# Designing a nanobody against 4a-hydroxytetrahydrobiopterin dehydratase

Our target is 4a-hydroxytetrahydrobiopterin dehydratase from Pectobacteriaceae. The site is a largely helical surface, together with a loop near the N-terminus.

Here is the target: MSDSKNPSPLTDNDIQDLLNEFSNCKMDYSNGVSKVIQKFKFSNYLDSLKFLLLIGNKIDSMQHHPKIICEWDHLTLEWWTHSSRTLTSIDALMVRETQTIFRSFLSNK

And here is our starting binder, a 114-residue nanobody: QVQLVESGGGLVQAEGSLRLSCLVSGDVSLLGLLGWYRQAPGKQREFVARIGSFDSTRYADSVRGRFTISKDNSKKTLYLQMGSLQPEDTAVYYCRLLYIYEYWGQGTQVTVSS

The two are predicted to dock like this:
């Protein structure tokens, strides 16, 4: 039983739960690291930039930064923990946080 | 400081019901993954149920249809409604929160007599 002050590595069950919870997420393996790829779709570029700014505030406050790829109708986030070279609890949390922000974003359009 | 405190365990006859509670305190939100695990004497801790940010749920096959996980965000409390209890459900039940860190409660004993 761990009460660690470092983010915990995700178990296979934790990862499966995350992927089953969010259909816009998938696993990817690249550069020797497993990553969660999270894609958000938008009808126009300006909406994607507005959403990017909203999640940028959360990313900065949490001090855990994904790779971000902004395209004309997609925003792609790649999550992994560099210090441990794996997926950890903070990656899963950030996926859930950004999904919550997205849900609110859609409700307010 | 985050704390998870389980309650609601006890002795119950087979086919009976119990409701477990887990109070989450400290500077956290329930946006993390919450779940119940159990450990019977001489066995490894095993998964029971979990509930996600948008109330999606998953259950171990051994409890599906008998147990129901739920949460109350306003009370920061996780619940496990256990029905049709069998002696094989006897275990210490632990609450788990996967947030920035992994947090565990100290557990509550559930004993099902035949």
């Amino acid at each position: 039983m761990s009460d660690s002050k470092n983010p915990s590595p995700l178990t296979d069950n934790d990862i499966q739960d995350l992927l089953n919870e969010f259909s816009n997420c998938k696993m990817d393996y690249s550069n020797g690291v497993s990553k969660v790829i999270q894609k958000f779709k938008f009808s126009n570029y300006l909406d994607s930039l507005k959403f990017l700014l909203l999640i940028g505030n959360k990313i900065d406050s949490m001090q855990h930064h994904p790779k971000i790829i902004c395209e004309w109708d997609h925003l792609t986030l790649e999550w992994w923990t560099h210090s441990s070279r794996t997926l950890t609890s903070i990656d899963a949390l950030m996926v859930r946080e950004t999904q919550t922000i997205f849900r609110s974003f859609l409700s307010n359009k | 400081q985050v704390q998870l405190v389980e309650s609601g365990g006890g002795l119950v006859q087979a086919e009976g019901s119990l409701r477990l509670s887990c109070l989450v305190s400290g500077d956290v939100s329930l946006l993390g993954l919450l779940g119940w695990y159990r450990q019977a004497p001489g066995k490894q801790r095993e998964f029971v149920a979990r509930i996600g940010s948008f109330d999606s749920t998953r259950y171990a096959d051994s409890v599906r249809g008998r147990f129901t996980i739920s949460k109350d965000n306003s009370k920061k409390t996780l619940y496990l409604q256990m029905g049709s209890l069998q002696p094989e459900d006897t275990a210490v039940y632990y609450c788990r929160l996967l947030y920035i860190y992994e947090y565990w409660g100290q557990g509550t004993q559930v004993t099902v007599s035949s």

Every structure and every effect on binding here is computed rather than measured. Numbering runs sequentially along each chain, not by an antibody scheme, and mutations are always in the binder.

At the start, the binder's CDR2 loop reaches target Asp17, Glu21 and the helix around Thr100. CDR3 spans target Asp14, Met62, Ser89, Leu93 and the N-terminal loop. Keep in mind that both chains have an Arg96.

## 1. Phe54→Tyr + Tyr99→Phe

The Phe54→Tyr + Tyr99→Phe mutant is predicted to engage the target far less strongly than our starting design. Phe54 originally rests against target Phe22, Gln99, Thr100 and Arg103, and Tyr99 against target Leu93. One ring gains a hydroxyl and the other loses one, but without a reliable complex we can't say which matters.

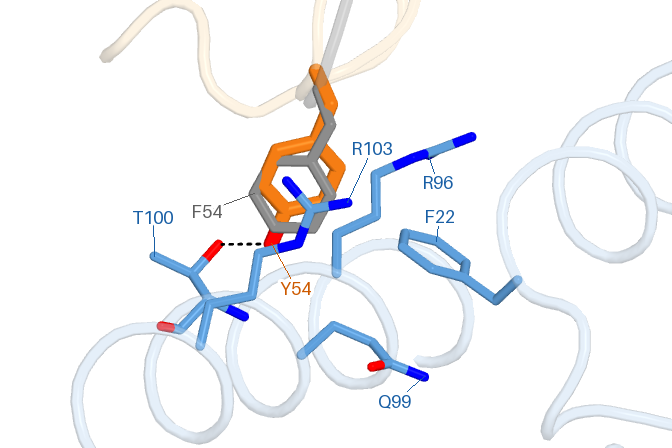
Phe54→Tyr beside target Phe22, Gln99 and Arg103, with the old side chain gray, the new one orange and target residues blue. Here and below, any dashes link polar atoms that lie close in one sampled model; the text goes by what most predictions agree on, which may be fewer bonds.

## 2. Arg50→Asn + Glu102→Asp

Now, when it comes to Arg50→Asn + Glu102→Asp, predicted binding gets better. Position 50 trades its salt bridge to target Asp17 for a hydrogen bond, position 102 stays peripheral, and binder Leu98 picks up target Leu10. Perhaps a compact amide suffices because binder Arg58 already pairs with that aspartate. We carry both mutations forward.

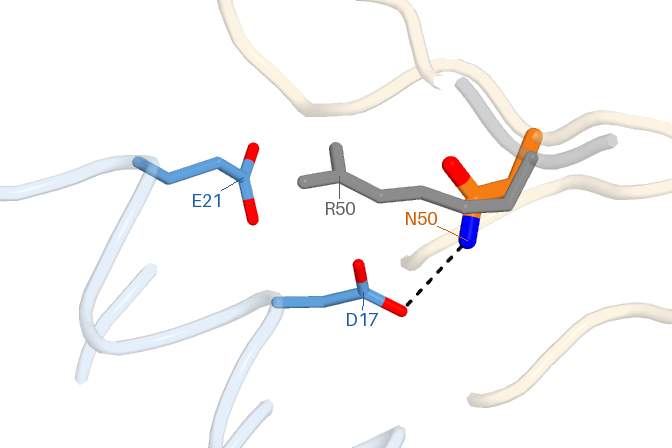
Arg50→Asn beside target Asp17 and Glu21.

## 3. Leu31→Phe + Leu98→Phe

Expected binding for Leu31→Phe + Leu98→Phe is far worse than for the best design so far. Leu31 touches target Glu97, while Leu98 nestles among target Leu10, Asp14 and Ser89. The mutant can't be placed confidently, possibly because one or both rigid rings are too bulky.

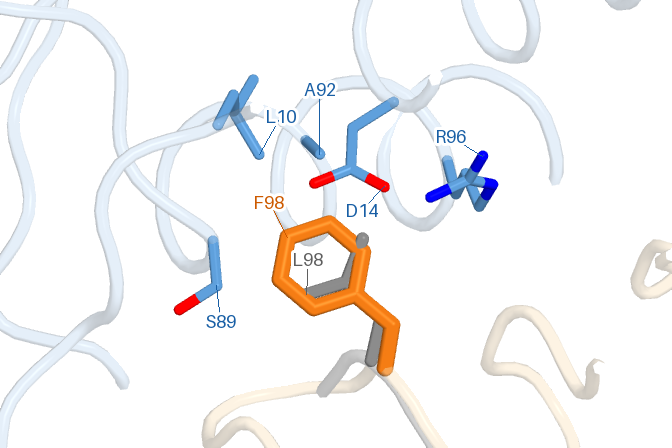
Leu98→Phe among target Leu10, Asp14 and Ser89.

## 4. Ser53→Glu + Ile100→Met

The Ser53→Glu + Ile100→Met mutant shows reduced predicted binding. Position 53 loses its backbone hydrogen bond to target Glu21 and its packing against target Arg96, perhaps because the two glutamates repel. Met100 holds on to target Met62 and Ser89 but exchanges Leu93 for Ile90, so either mutation could contribute.

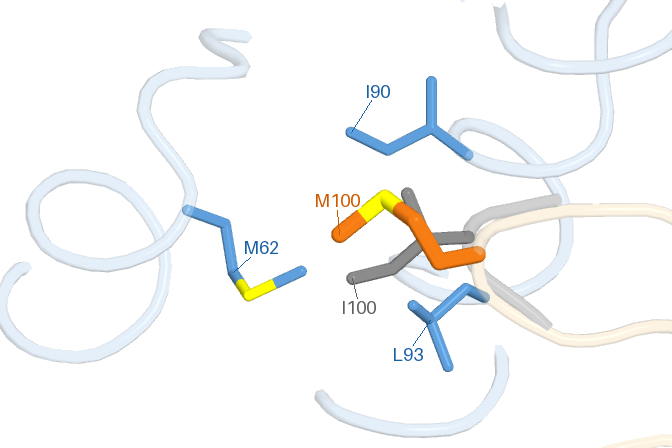
Ile100→Met beside target Met62, Ile90 and Leu93.

## 5. Ser53→Pro

With Ser53→Pro, the binder is modelled to engage less strongly than the best design so far. Proline still meets target Arg96, but the backbone hydrogen bond to target Glu21 disappears. Its ring removes the amide hydrogen and constrains the loop, either of which might be the cost.

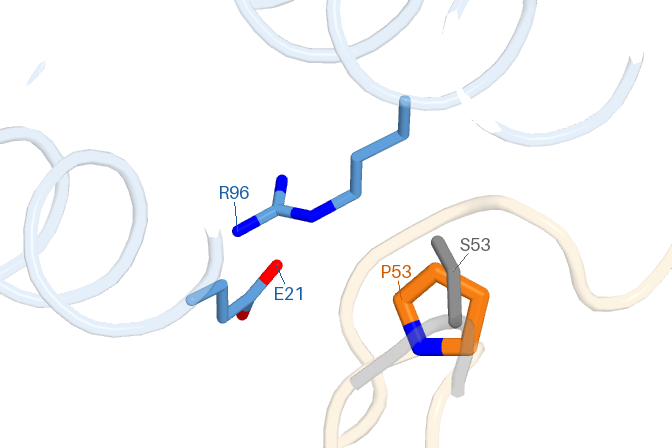
Ser53→Pro beside target Glu21 and Arg96.

## 6. Ser53→Phe + Tyr103→Phe

Turning to Ser53→Phe + Tyr103→Phe, computed binding gets much worse, and no dependable arrangement emerges. Binder Tyr103 has no lasting target contact, whereas Ser53 lies against target Glu21 and Arg96. Crowding at 53 is plausible, though this pair doesn't isolate it.

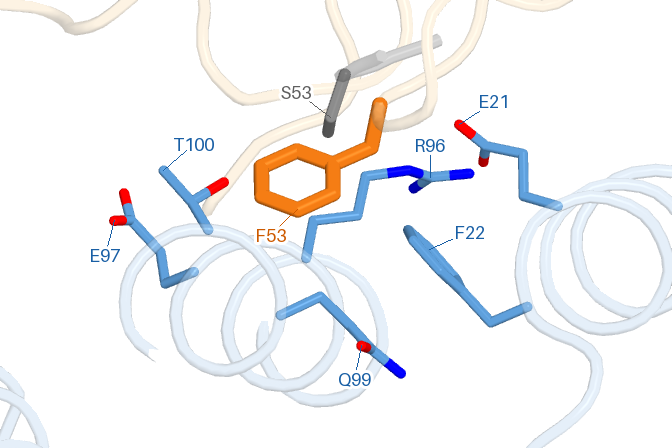
Ser53→Phe, laid onto the earlier design's pose, near target Glu21, Phe22 and Arg96.

## 7. Ser53→His

For Ser53→His, predicted binding falls far below that of the best design so far. This mutation alone leaves the complex uncertain, suggesting that a large ring fits poorly where serine meets target Glu21 and Arg96.

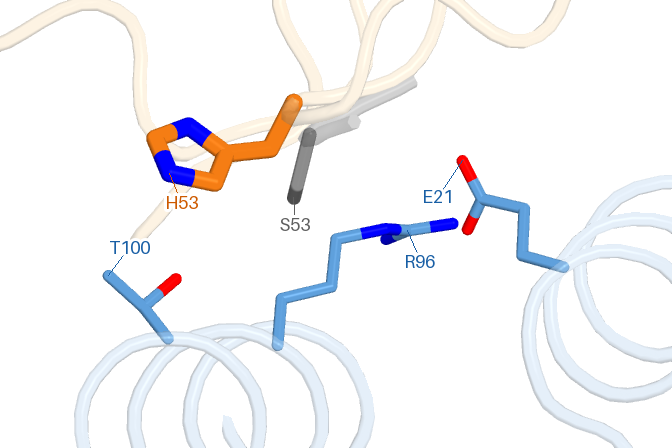
Ser53→His near target Glu21, Arg96 and Thr100.

## 8. Ser53→Ala

The Ser53→Ala mutant shows essentially unchanged predicted binding. Alanine keeps the contact with target Arg96 without the hydrogen bond to target Glu21, so smallness may matter more than that bond. With no gain, the best design so far stands.

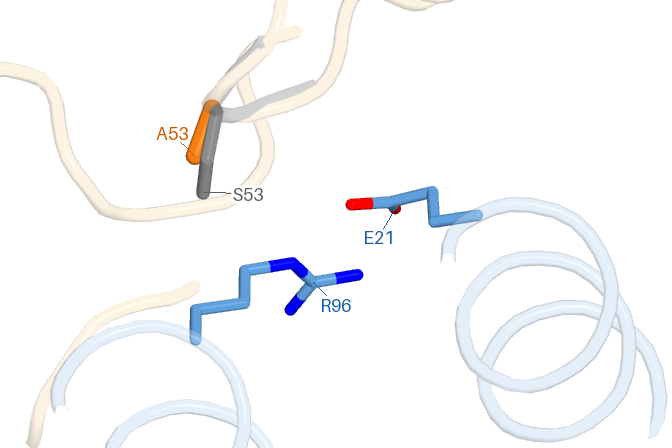
Ser53→Ala beside target Glu21 and Arg96.

## 9. Leu31→Val

The Leu31→Val mutant is expected to engage more strongly than the best design so far. In CDR1, leucine leans on target Glu97, while valine also reaches Leu93 and Arg96. Its shorter, beta-branched side chain may sit more snugly against this helix. We keep it.

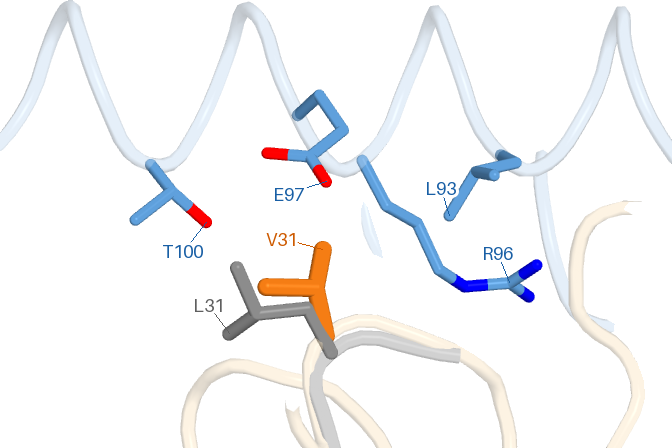
Leu31→Val beside target Leu93, Arg96 and Glu97.

## 10. Gly52→Arg + Phe54→Tyr

When it comes to Gly52→Arg + Phe54→Tyr, predicted binding gets worse. Arg52 adds a salt bridge to target Asp17, and binder Ser53 gains hydrogen bonds to target Glu21. Tyr54 hydrogen-bonds to the backbone of target Gln99 but gives up Phe22 and Thr100, and binder Val31 loses target Leu93. The added polar contacts apparently don't repay the lost packing.

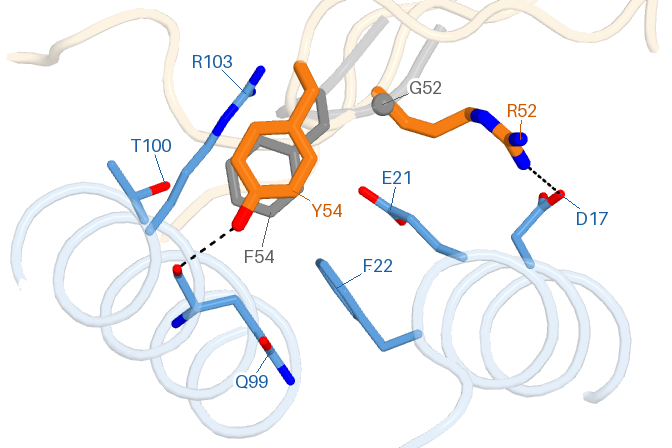
Gly52→Arg + Phe54→Tyr near target Asp17, Glu21, Gln99 and Arg103.

## 11. Leu33→Ile + Leu98→Tyr

Modelled binding for Leu33→Ile + Leu98→Tyr is far worse than for the best design so far, with no trustworthy placement. Leu33 normally touches target Asp17, and Leu98 sits among target Leu10, Asp14 and Ser89. An aromatic ring at 98 is again suspect, but again it comes with another mutation.

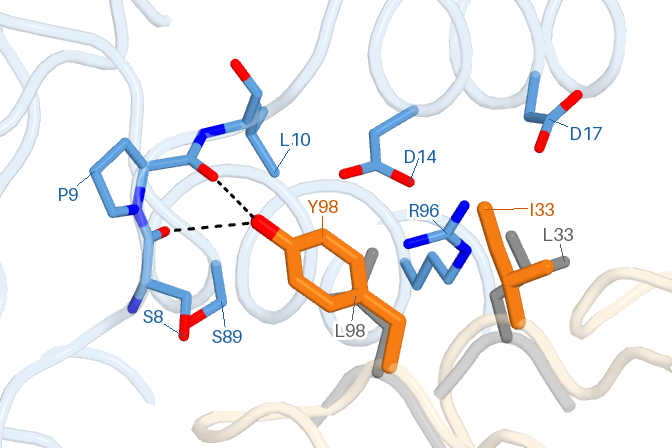
Leu33→Ile + Leu98→Tyr near target Leu10, Asp14, Asp17 and Ser89.

## 12. Asp55→Gly

The Asp55→Gly mutant shows about the same computed binding. Neither residue contacts the target consistently, which may explain the tolerance. Elsewhere, binder Ser53 gains a backbone hydrogen bond to target Glu21, while binder Val31 loses target Leu93. We stay with aspartate.

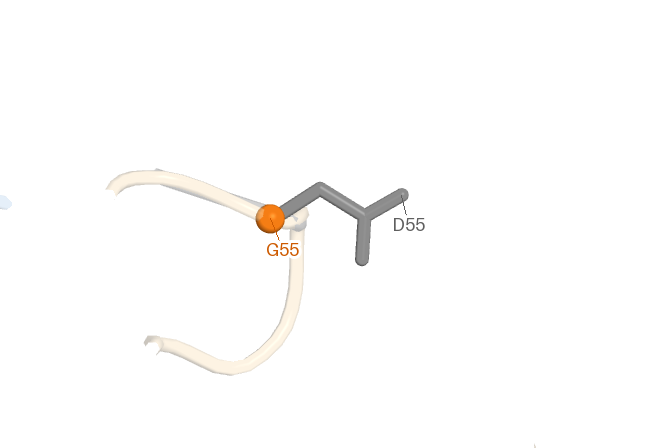
Asp55→Gly, with no target residue close enough to draw.

## 13. Gly32→Trp + Ile100→Tyr

With Gly32→Trp + Ile100→Tyr, the binder is predicted to engage far less strongly. Trp32 reaches target Leu93 and hydrogen-bonds to Glu97, but binder Val31 loses both, and binder Leu33 loses target Asp17. Tyr100 swaps target Leu93 for Ile90. The added bulk may be displacing useful neighbours.

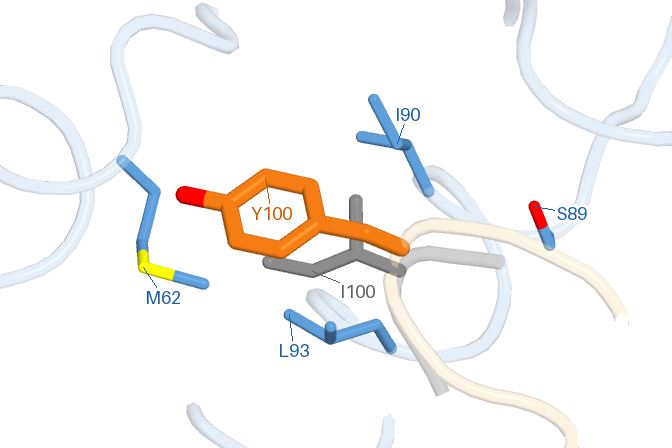
Ile100→Tyr beside target Met62, Ser89, Ile90 and Leu93.

## 14. Arg58→Lys + Arg96→Phe

Now, for Arg58→Lys + Arg96→Phe, expected binding gets much worse. These binder arginines form salt bridges with target Asp17 and Asp14, respectively, and the mutant yields no convincing complex. Lysine keeps its charge while phenylalanine has none, making position 96 the likelier cause.

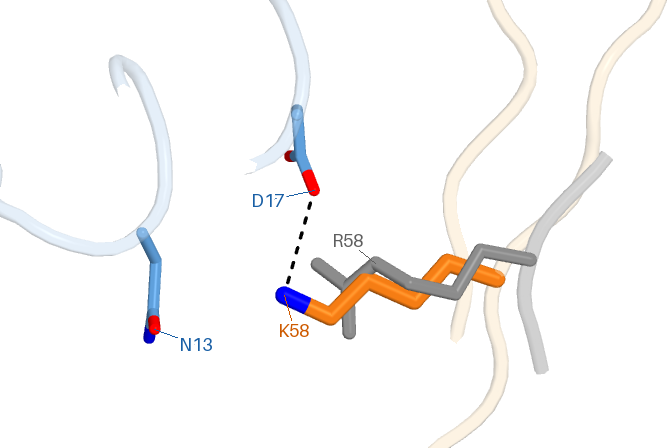
Arg58→Lys beside target Asn13 and Asp17.

## 15. Tyr99→Val + Tyr101→Glu

Predicted binding for Tyr99→Val + Tyr101→Glu is far below that of the best design so far. Tyr99 covers target Leu93, and Tyr101 lies along target Lys5, Asn6 and Pro7. Removing both rings probably sacrifices broad packing surfaces, though the new contacts are too uncertain to read.

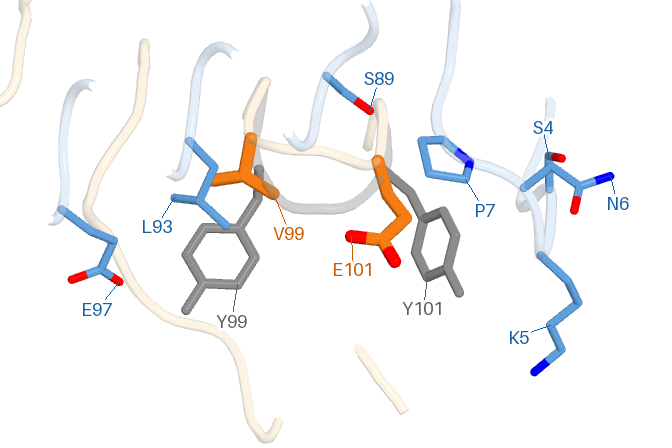
Tyr99→Val + Tyr101→Glu, laid onto the earlier design's pose, near target Lys5, Pro7 and Leu93.

## 16. Val31→Arg + Ile100→Arg

The Val31→Arg + Ile100→Arg mutant shows sharply reduced predicted binding and no settled orientation. Both original residues touch target Leu93, with Val31 also against target Arg96 and Ile100 against target Met62. Long, charged side chains presumably suit this close packing poorly.

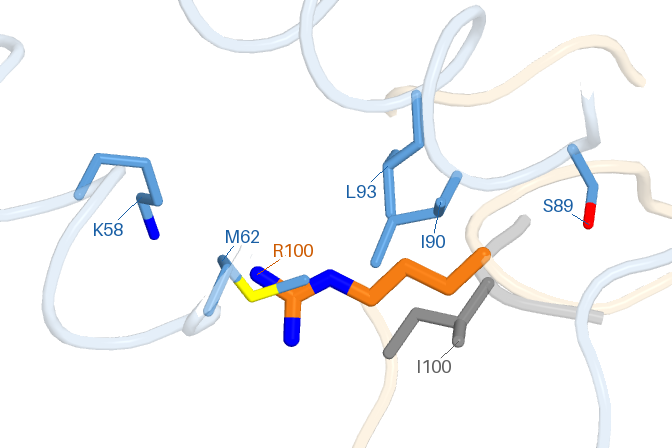
Ile100→Arg, laid onto the earlier design's pose, near target Met62, Ile90 and Leu93.

## 17. Arg96→Asp

The Arg96→Asp mutant is modelled to engage far less strongly, with no reliable fit. We have replaced the salt-bridge partner of target Asp14 with a shorter, like-charged residue, probably turning attraction into repulsion.

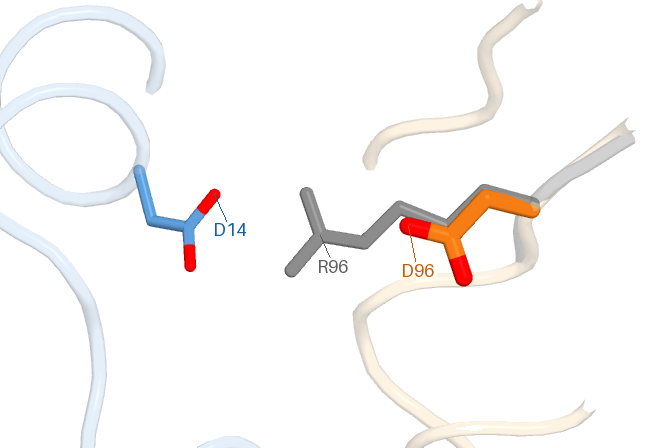
Binder Arg96→Asp beside target Asp14.

## 18. Leu34→Met + Ser53→Ala

When it comes to Leu34→Met + Ser53→Ala, predicted binding gets better. Ser53 by now only grazes target Glu21 and Arg96, whereas alanine settles against that arginine. Position 34 has no steady target contact either way, and binder Val31 loses target Leu93. Alanine alone is neutral in an earlier background, so the contacts don't fully explain the gain. We keep both mutations.

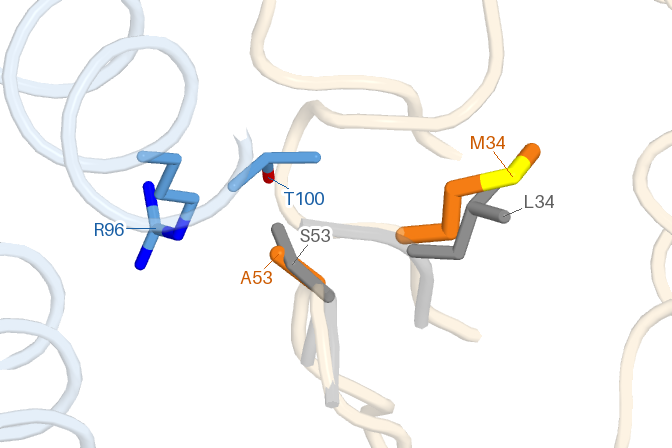
Leu34→Met + Ser53→Ala, with target Arg96 and Thr100.

## What this target wants

Our best design overall carries Leu31→Val + Leu34→Met + Arg50→Asn + Ser53→Ala + Glu102→Asp. Its interface is confidently modelled, and its predicted binding is far better than the starting design's.

Here is its sequence: QVQLVESGGGLVQAEGSLRLSCLVSGDVSLVGLMGWYRQAPGKQREFVANIGAFDSTRYADSVRGRFTISKDNSKKTLYLQMGSLQPEDTAVYYCRLLYIYDYWGQGTQVTVSS

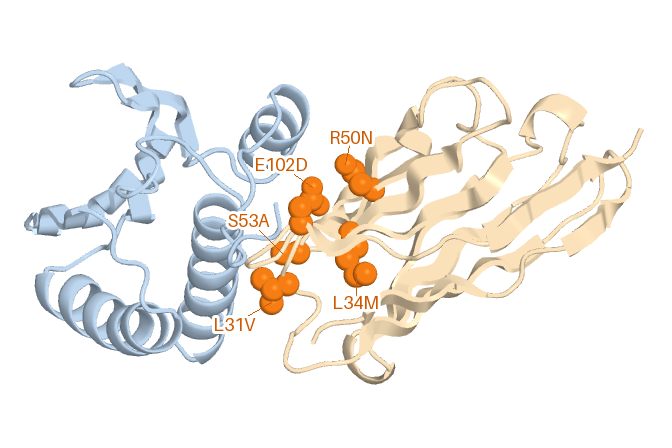
The whole final complex, with the target pale blue, the binder pale orange and side chains that differ from the start as orange spheres.

So what do the predictions favor? They favor partners for the target's two aspartates: binder Arg96 for Asp14, and binder Arg58 with a neutral Asn50 for Asp17. Against the helix bearing target Arg96, they prefer compact side chains, valine at binder position 31 and alanine or serine at 53.

They also favor keeping the hydrophobic packing. That means aliphatic Leu98 and Ile100 against target Leu10 and Met62, and aromatic Phe54, Tyr99 and Tyr101 against target Phe22, Leu93 and the N-terminal loop, although that evidence comes from paired mutations.

They argue most directly against aspartate at binder position 96 and histidine or proline at 53, and more tentatively against extra bulk at 31, 32, 98 and 100. On this surface, a new polar contact seems a poor trade for packing you already have.